# Tuning a nanobody against a winged helix-turn-helix domain

The surface this nanobody covers is a helix face bearing aromatic, aliphatic and polar side chains, together with neighboring strands and an acidic loop residue. It belongs to an ArnR1-like winged helix-turn-helix domain-containing protein from unclassified Nitrososphaerota. Every structure and every effect on binding described here is computed rather than measured.

Target: MVHNNATVTDTLAIILASATGKGVSDKEIMSRTHLSYNYLLRYLTVLFQNVLIEYDESTNLLTTSEKGKRLLVTCKEIRKFIH

Starting nanobody: QVQLQESGGGLVMTGGSLRLSCAVSGRTSFILALAWFRQAPGKEREFVSGMEIMRGSTYSADSVKDRFTISRDKTKNTVYLQMNSLKPEDTAVYYCAAQPAYSDESRRSPSIYDYWGQGTQVTVSS

A model of the two together, with the target as the first chain:
Amino acid sequence: MVHNNATVTDTLAIILASATGKGVSDKEIMSRTHLSYNYLLRYLTVLFQNVLIEYDESTNLLTTSEKGKRLLVTCKEIRKFIH
Amino acid sequence: QVQLQESGGGLVMTGGSLRLSCAVSGRTSFILALAWFRQAPGKEREFVSGMEIMRGSTYSADSVKDRFTISRDKTKNTVYLQMNSLKPEDTAVYYCAAQPAYSDESRRSPSIYDYWGQGTQVTVSS
Repeated sequence: MVHNNATVTDTLAIILASATGKGVSDKEIMSRTHLSYNYLLRYLTVLFQNVLIEYDESTNLLTTSEKGKRLLVTCKEIRKFIH
Repeated sequence: QVQLQESGGGLVMTGGSLRLSCAVSGRTSFILALAWFRQAPGKEREFVSGMEIMRGSTYSADSVKDRFTISRDKTKNTVYLQMNSLKPEDTAVYYCAAQPAYSDESRRSPSIYDYWGQGTQVTVSS
């Protein structure tokens, strides 16, 4: 139960990193990840359910939450130890 | 948690028009889609019209696509169903529903919608 989770985790991290700051559109995330819209929605479902990302309908931007930013820092620290 | 409250139902003559409203409240930071379903007495709940929130794409059952229009007011957190050219077979309880999580199942299927309103009665008389 190791190899496929690493690939999914990398994609989730790319989405969260892309959406820091002012936020990004779904189209920008798709461009960076090469995901189809439906596959993006699969990842977004996980991120929303865990309160790692937020959606602002007035701007149509996805923005990484404070919880999501802390997760990114933790993931970067863990990678240092396994490398 | 999401709460949905329908309004705007009533009695209308054949050929008339009615606009249903669905107020969305509670924890609404992300909803993938909003949809209208209806259920006539003795029948199963059936899909009427839906809207994907991020892209605004709409989709409707063939039986209503030329007569009913779904729309949304982002500032009021409200979705509408404009029903024109009403027929007696449109008589039903109309439900608003929300999809919070992606599913491989059809967006026309009631099984993917986790949140439902209490319904509003529409009666179309001859």

Residues are numbered sequentially along each chain, with no antibody scheme. Each trial changes the parent sequence, meaning the best design so far.

## Trial 1

Would you expect F30I + Y102F + D104M to loosen the binder's hold?

Result: Yes, the predicted hold loosens. In CDR3, Met104 cannot keep the aspartate's salt bridge to target Arg42, and Phe102 loses packing against target Asn38 and Arg42. In CDR1, Ile30 only grazes the surface, where phenylalanine rested on target Phe48 and Tyr55. New contacts elsewhere in CDR1 apparently fail to compensate.

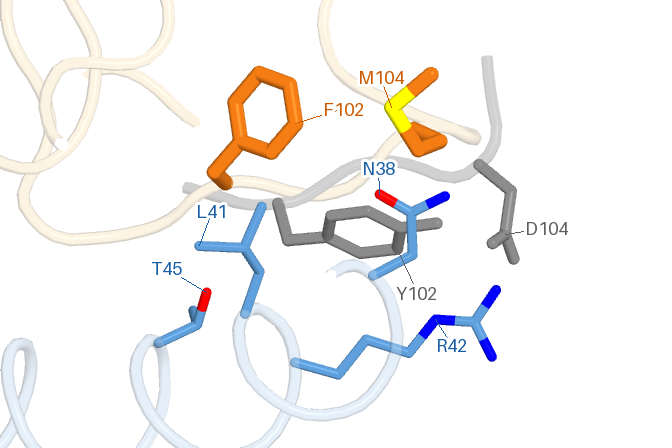
Y102F + D104M near target Asn38, Leu41 and Arg42, with old side chains gray, new ones orange and target residues blue. Throughout, dashed lines are the polar contacts of just the one model drawn; a bond that most other predictions lack is treated as absent in the text.

## Trial 2

Does I53H + R55M + Y102Q hurt or help binding?

Result: It hurts predicted binding badly. In the parent sequence, CDR2's Ile53 touches target Glu57, Arg55 pairs with target Asp26, and Tyr102 lies along the target helix. The variant cannot be placed reliably, so its contacts offer no explanation.

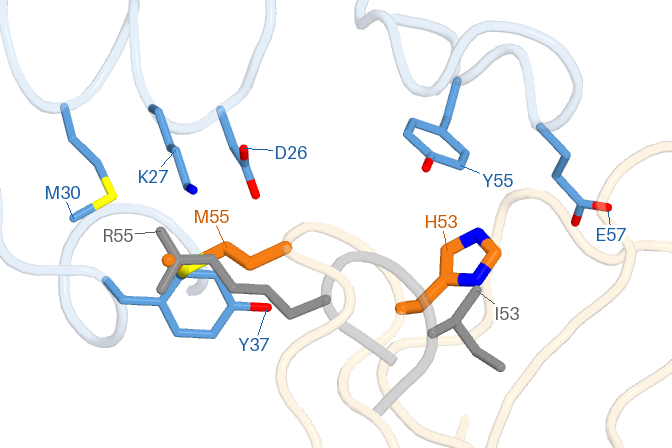
I53H + R55M near target Asp26, Tyr37, Tyr55 and Glu57.

## Trial 3

Can S29G + I53L + Y102H be regarded as beneficial?

Result: No, it is predicted to be detrimental. Gly29 and Leu53 lose their predecessors' contacts with target Tyr55 and Glu57. His102 packs only against target Thr45, whereas tyrosine covered Asn38, Leu41 and Arg42 of that helix. The smaller ring may contribute to the loss.

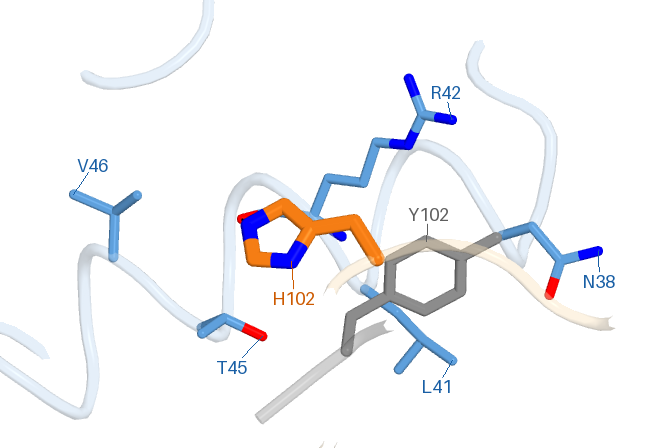
Y102H beside target Asn38, Leu41, Arg42 and Thr45.

## Trial 4

Can you order F30P + R55Q + P100V without worrying about losing binding?

Result: Yes, binding is predicted to improve. Pro30 still rests on target Phe48 and Tyr55. Gln55 stays against target Tyr37 and replaces the salt bridge to target Asp26 with a hydrogen bond. Position 100 makes no lasting contact either way, and framework Lys74 leaves target Glu57. These contacts do not explain the gain, but all three changes carry forward.

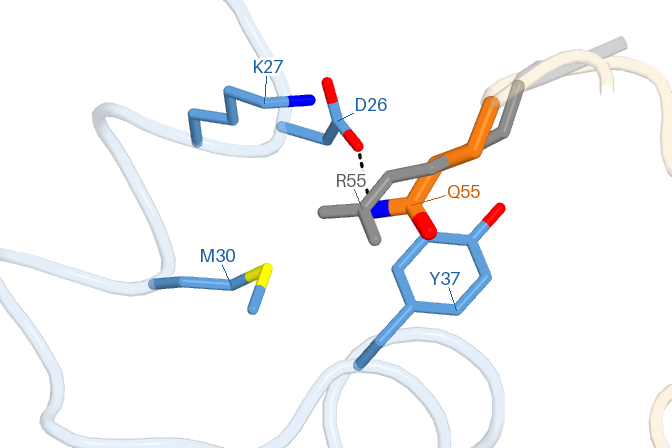
R55Q beside target Asp26 and Tyr37.

## Trial 5

What consequence do you predict for P30N?

Result: Probably stronger engagement, by the computation. Asn30 keeps target Phe48 but releases target Tyr55. Binder Ser29 now forms a backbone-to-backbone hydrogen bond with that tyrosine and packs against target Glu54, while binder Arg27 bonds to the backbone of target Phe48. Asparagine may let CDR1 settle along the target strand. This becomes the parent sequence.

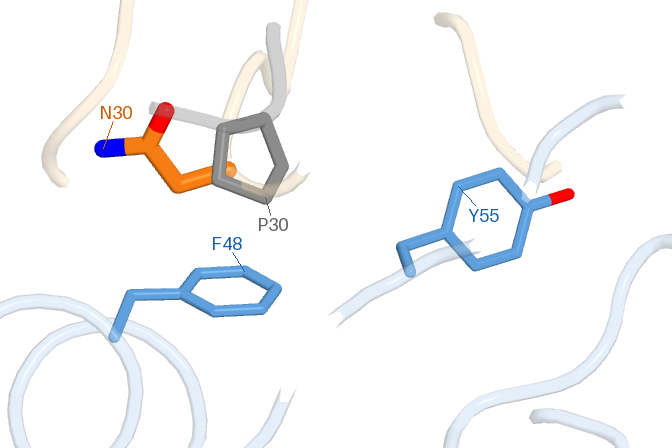
P30N beside target Phe48 and Tyr55.

## Trial 6

Would you expect T28R to loosen the hold?

Result: No, the predicted hold is about the same. Neither threonine nor arginine at this CDR1 position makes steady contact here, and the change is not kept.

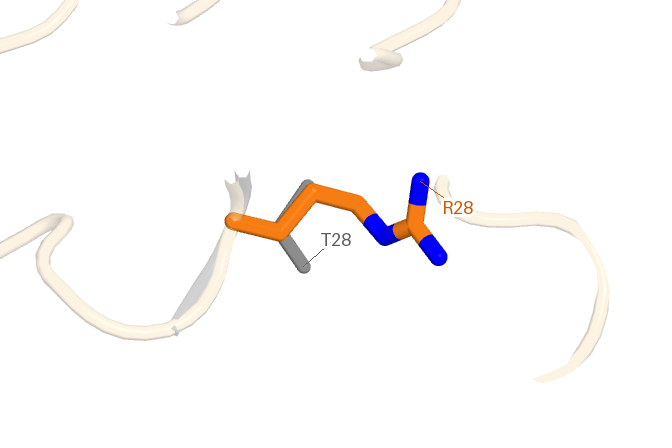
T28R, with no target residue near enough to draw.

## Trial 7

Does N30E hurt or help binding?

Result: It greatly hurts predicted binding. Glu30 still meets target Phe48, but binder Ser29 loses both strand contacts and Ile53 loses its packing against target Tyr55. The longer, charged side chain may disturb how the loop sits.

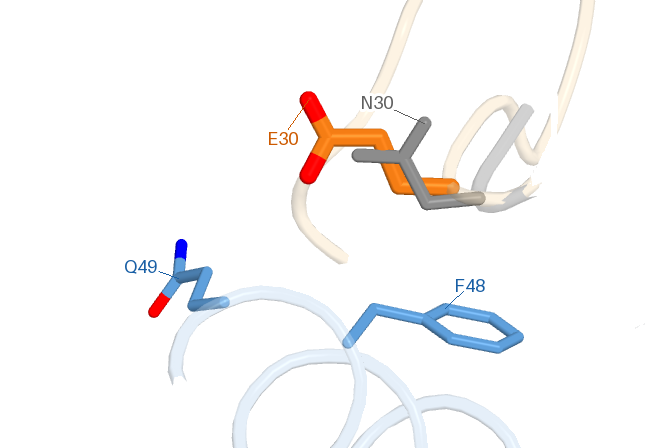
N30E beside target Phe48 and Gln49.

## Trial 8

Can T28R + I53W + S111D be regarded as beneficial?

Result: No, it is predicted to be inconsequential. Trp53 contacts target Tyr55, where isoleucine also reached target Glu57. In the framework, Lys74 gains a hydrogen bond to target Asn60 while Arg72 loses packing against target Glu57, perhaps an even trade. Positions 28 and 111 make no steady contact, and the parent sequence stays.

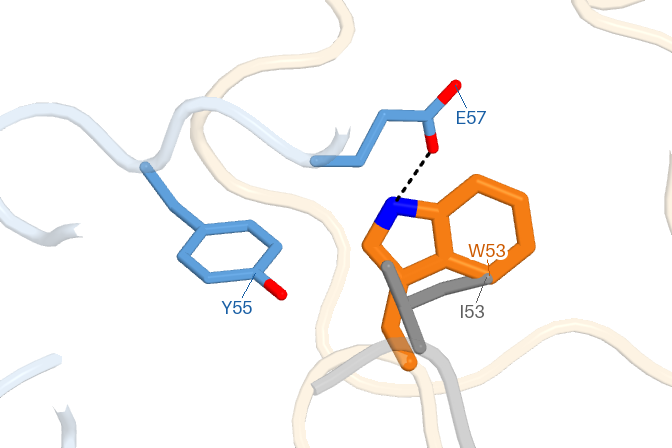
I53W beside target Tyr55 and Glu57.

## Trial 9

Can you order T28R + E52D + A101N without worrying about losing binding?

Result: Yes, predicted binding holds roughly steady. In CDR2, Asp52 adds a hydrogen bond to the packing that glutamate made with target Tyr37. Asn101 rests on target Thr45 and bonds to target Gln49, both only brushed by alanine. Binder Lys74 reaches target Asn60, while Arg28 stays free. Extra hydrogen bonds need not pay, possibly because they replace bonds to water. Nothing is kept.

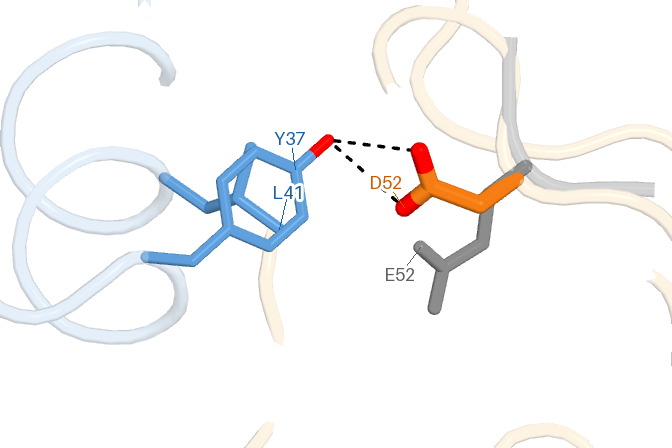
E52D beside target Tyr37 and Leu41.

## Trial 10

What consequence do you predict for I53W alone?

Result: Much weaker engagement is predicted. Trp53 keeps isoleucine's packing against target Tyr55 and Glu57 and adds a hydrogen bond to the latter. The framework contacts shift as in trial 8, so the contacts leave this large drop unexplained.

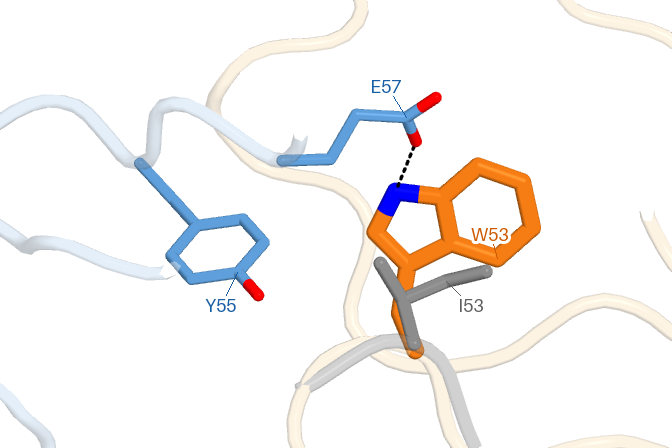
I53W with target Tyr55 and Glu57.

## Trial 11

Would you expect I53W + Q55R + A101Y to loosen the hold?

Result: Yes, the modelled hold loosens sharply. All three side chains grow, at sites facing target Tyr55, Tyr37 and Thr45 respectively. Crowding is possible, but no dependable bound arrangement emerges to confirm it.

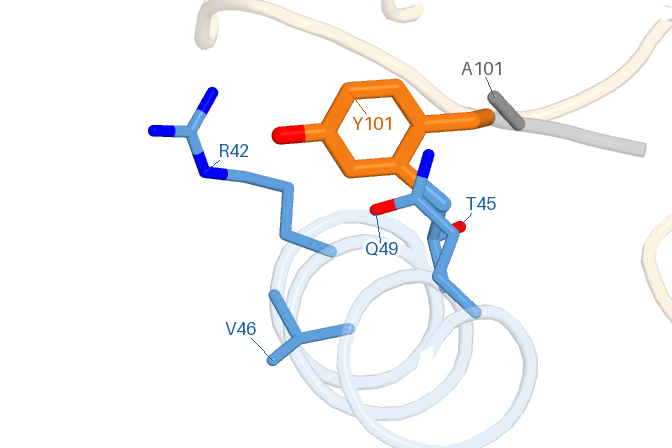
A101Y near target Arg42, Thr45 and Gln49.

## Trial 12

Does L32V hurt or help binding?

Result: It severely hurts predicted binding. CDR1's Leu32 lies against target Phe48, whereas the shorter valine meets target Leu41 instead. Hydrophobic character alone seems insufficient without the reach to cover that ring.

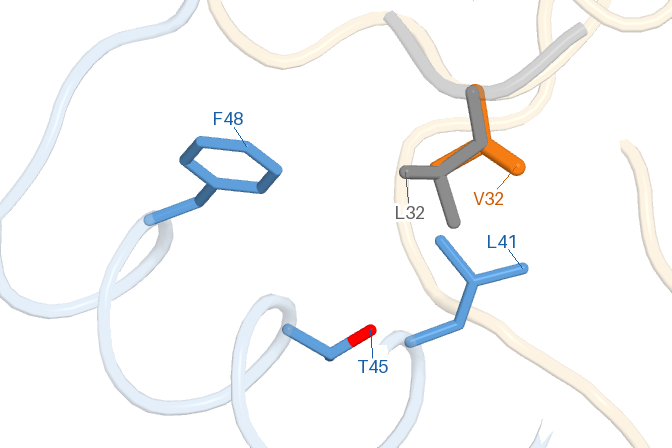
L32V beside target Leu41, Thr45 and Phe48.

## Trial 13

Can R27Y + N30S + L32F be regarded as beneficial?

Result: No, its computed effect is detrimental. All three positions keep their contacts with target Phe48, and Phe32 adds target Leu41, Leu44 and Thr45. However, binder Ser29 loses the strand and Ile53 loses target Tyr55, which may outweigh the extra packing.

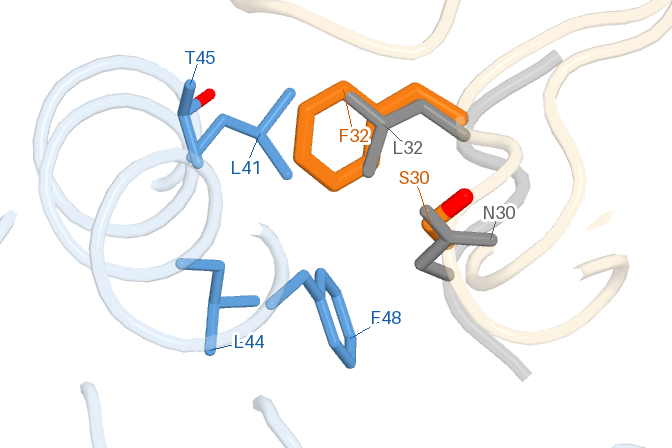
N30S + L32F near target Leu41, Leu44, Thr45 and Phe48.

## Trial 14

Can you order R27F + N30Q + A101L without worrying about losing binding?

Result: No, binding is expected to drop steeply. Phe27 loses arginine's hydrogen bond to the target backbone and only skims target Val51. Gln30 retains target Phe48, and Leu101 packs against target Thr45 and Gln49, but binder Ser29 again loses the strand. Weaker anchoring of CDR1 is a plausible cause.

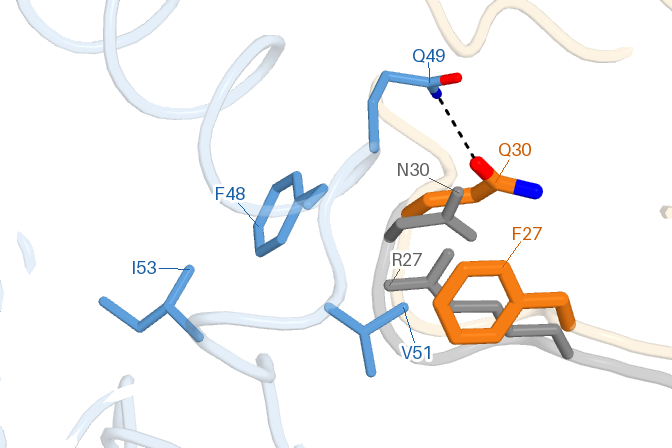
R27F + N30Q near target Phe48, Gln49 and Val51.

## Trial 15

What consequence do you predict for T28R + E52D + I53W?

Result: Stronger engagement is predicted. Arg28 now forms a salt bridge with target Glu57, which framework Arg72 releases. Trp53 also leaves that glutamate but keeps target Tyr55. Binder Asp52, Gln55 and Lys74 gain hydrogen bonds to target Tyr37, Asp26 and Asn60 respectively. Since T28R alone is neutral and I53W alone is harmful, the changes appear to depend on one another. All three carry forward.

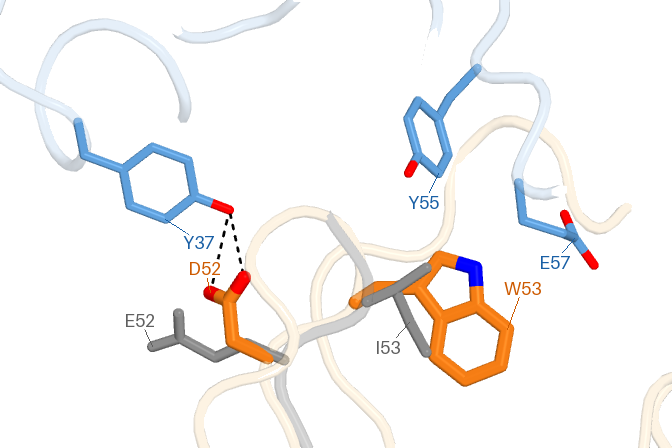
E52D + I53W near target Tyr37, Tyr55 and Glu57.

## Trial 16

Would you expect R28P + N30Y + Y102F to loosen the hold?

Result: Yes, the predicted hold loosens. Pro28 forfeits the salt bridge to target Glu57, although binder Trp53 gains a hydrogen bond there. Tyr30 keeps target Phe48, but binder Arg27 and Ser29 lose their bonds to the target backbone. Phe102 preserves tyrosine's contacts, suggesting that the trouble lies in CDR1.

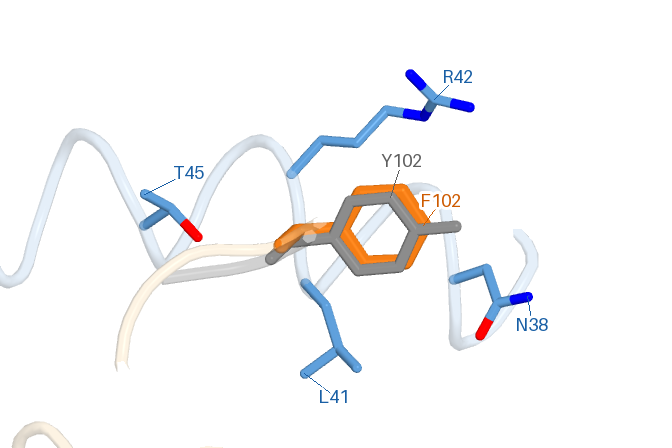
Y102F beside target Asn38, Leu41, Arg42 and Thr45.

## What the predictions favor

The best design comes from trial 15 and is predicted to bind far better than the start, with a confidently modelled interface. It carries T28R + F30N + E52D + I53W + R55Q + P100V.

Final nanobody: QVQLQESGGGLVMTGGSLRLSCAVSGRRSNILALAWFRQAPGKEREFVSGMDWMQGSTYSADSVKDRFTISRDKTKNTVYLQMNSLKPEDTAVYYCAAQVAYSDESRRSPSIYDYWGQGTQVTVSS

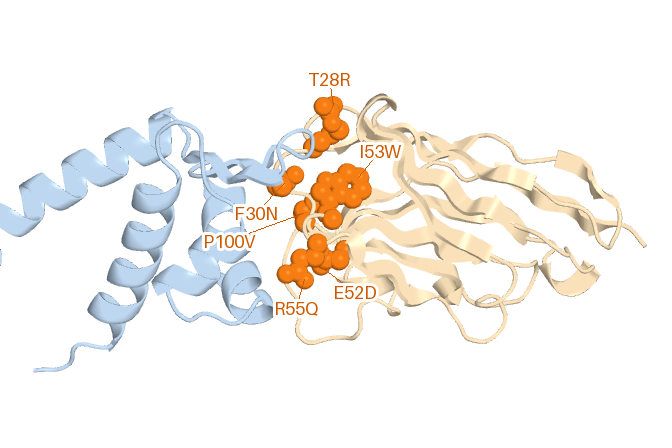
The final complex, with the target pale blue, the binder pale orange and side chains that differ from the start as orange spheres.

The predictions favor a CDR1 anchored to the target backbone through Arg27 and Ser29, with small polar Asn30 and hydrophobic Leu32 covering target Phe48. In CDR2, Met54 supplies nonpolar packing among target Tyr37, Leu44, Tyr55 and Leu62, while binder Asp52 and Gln55 supply hydrogen bonds. Bulky Trp53 is favored only alongside Asp52 and positively charged Arg28. In CDR3, aromatic Tyr102 covers the helix and acidic Asp104 pairs with target Arg42.

The predictions argue against shortening binder Leu32, introducing Trp53 alone, or replacing Asn30, since every variant that replaces it loses the backbone bond to the target strand. Variants without Tyr102 also fare worse, though always with other changes present. Above all, avoid trading the backbone hydrogen bonds of CDR1 for extra side-chain packing.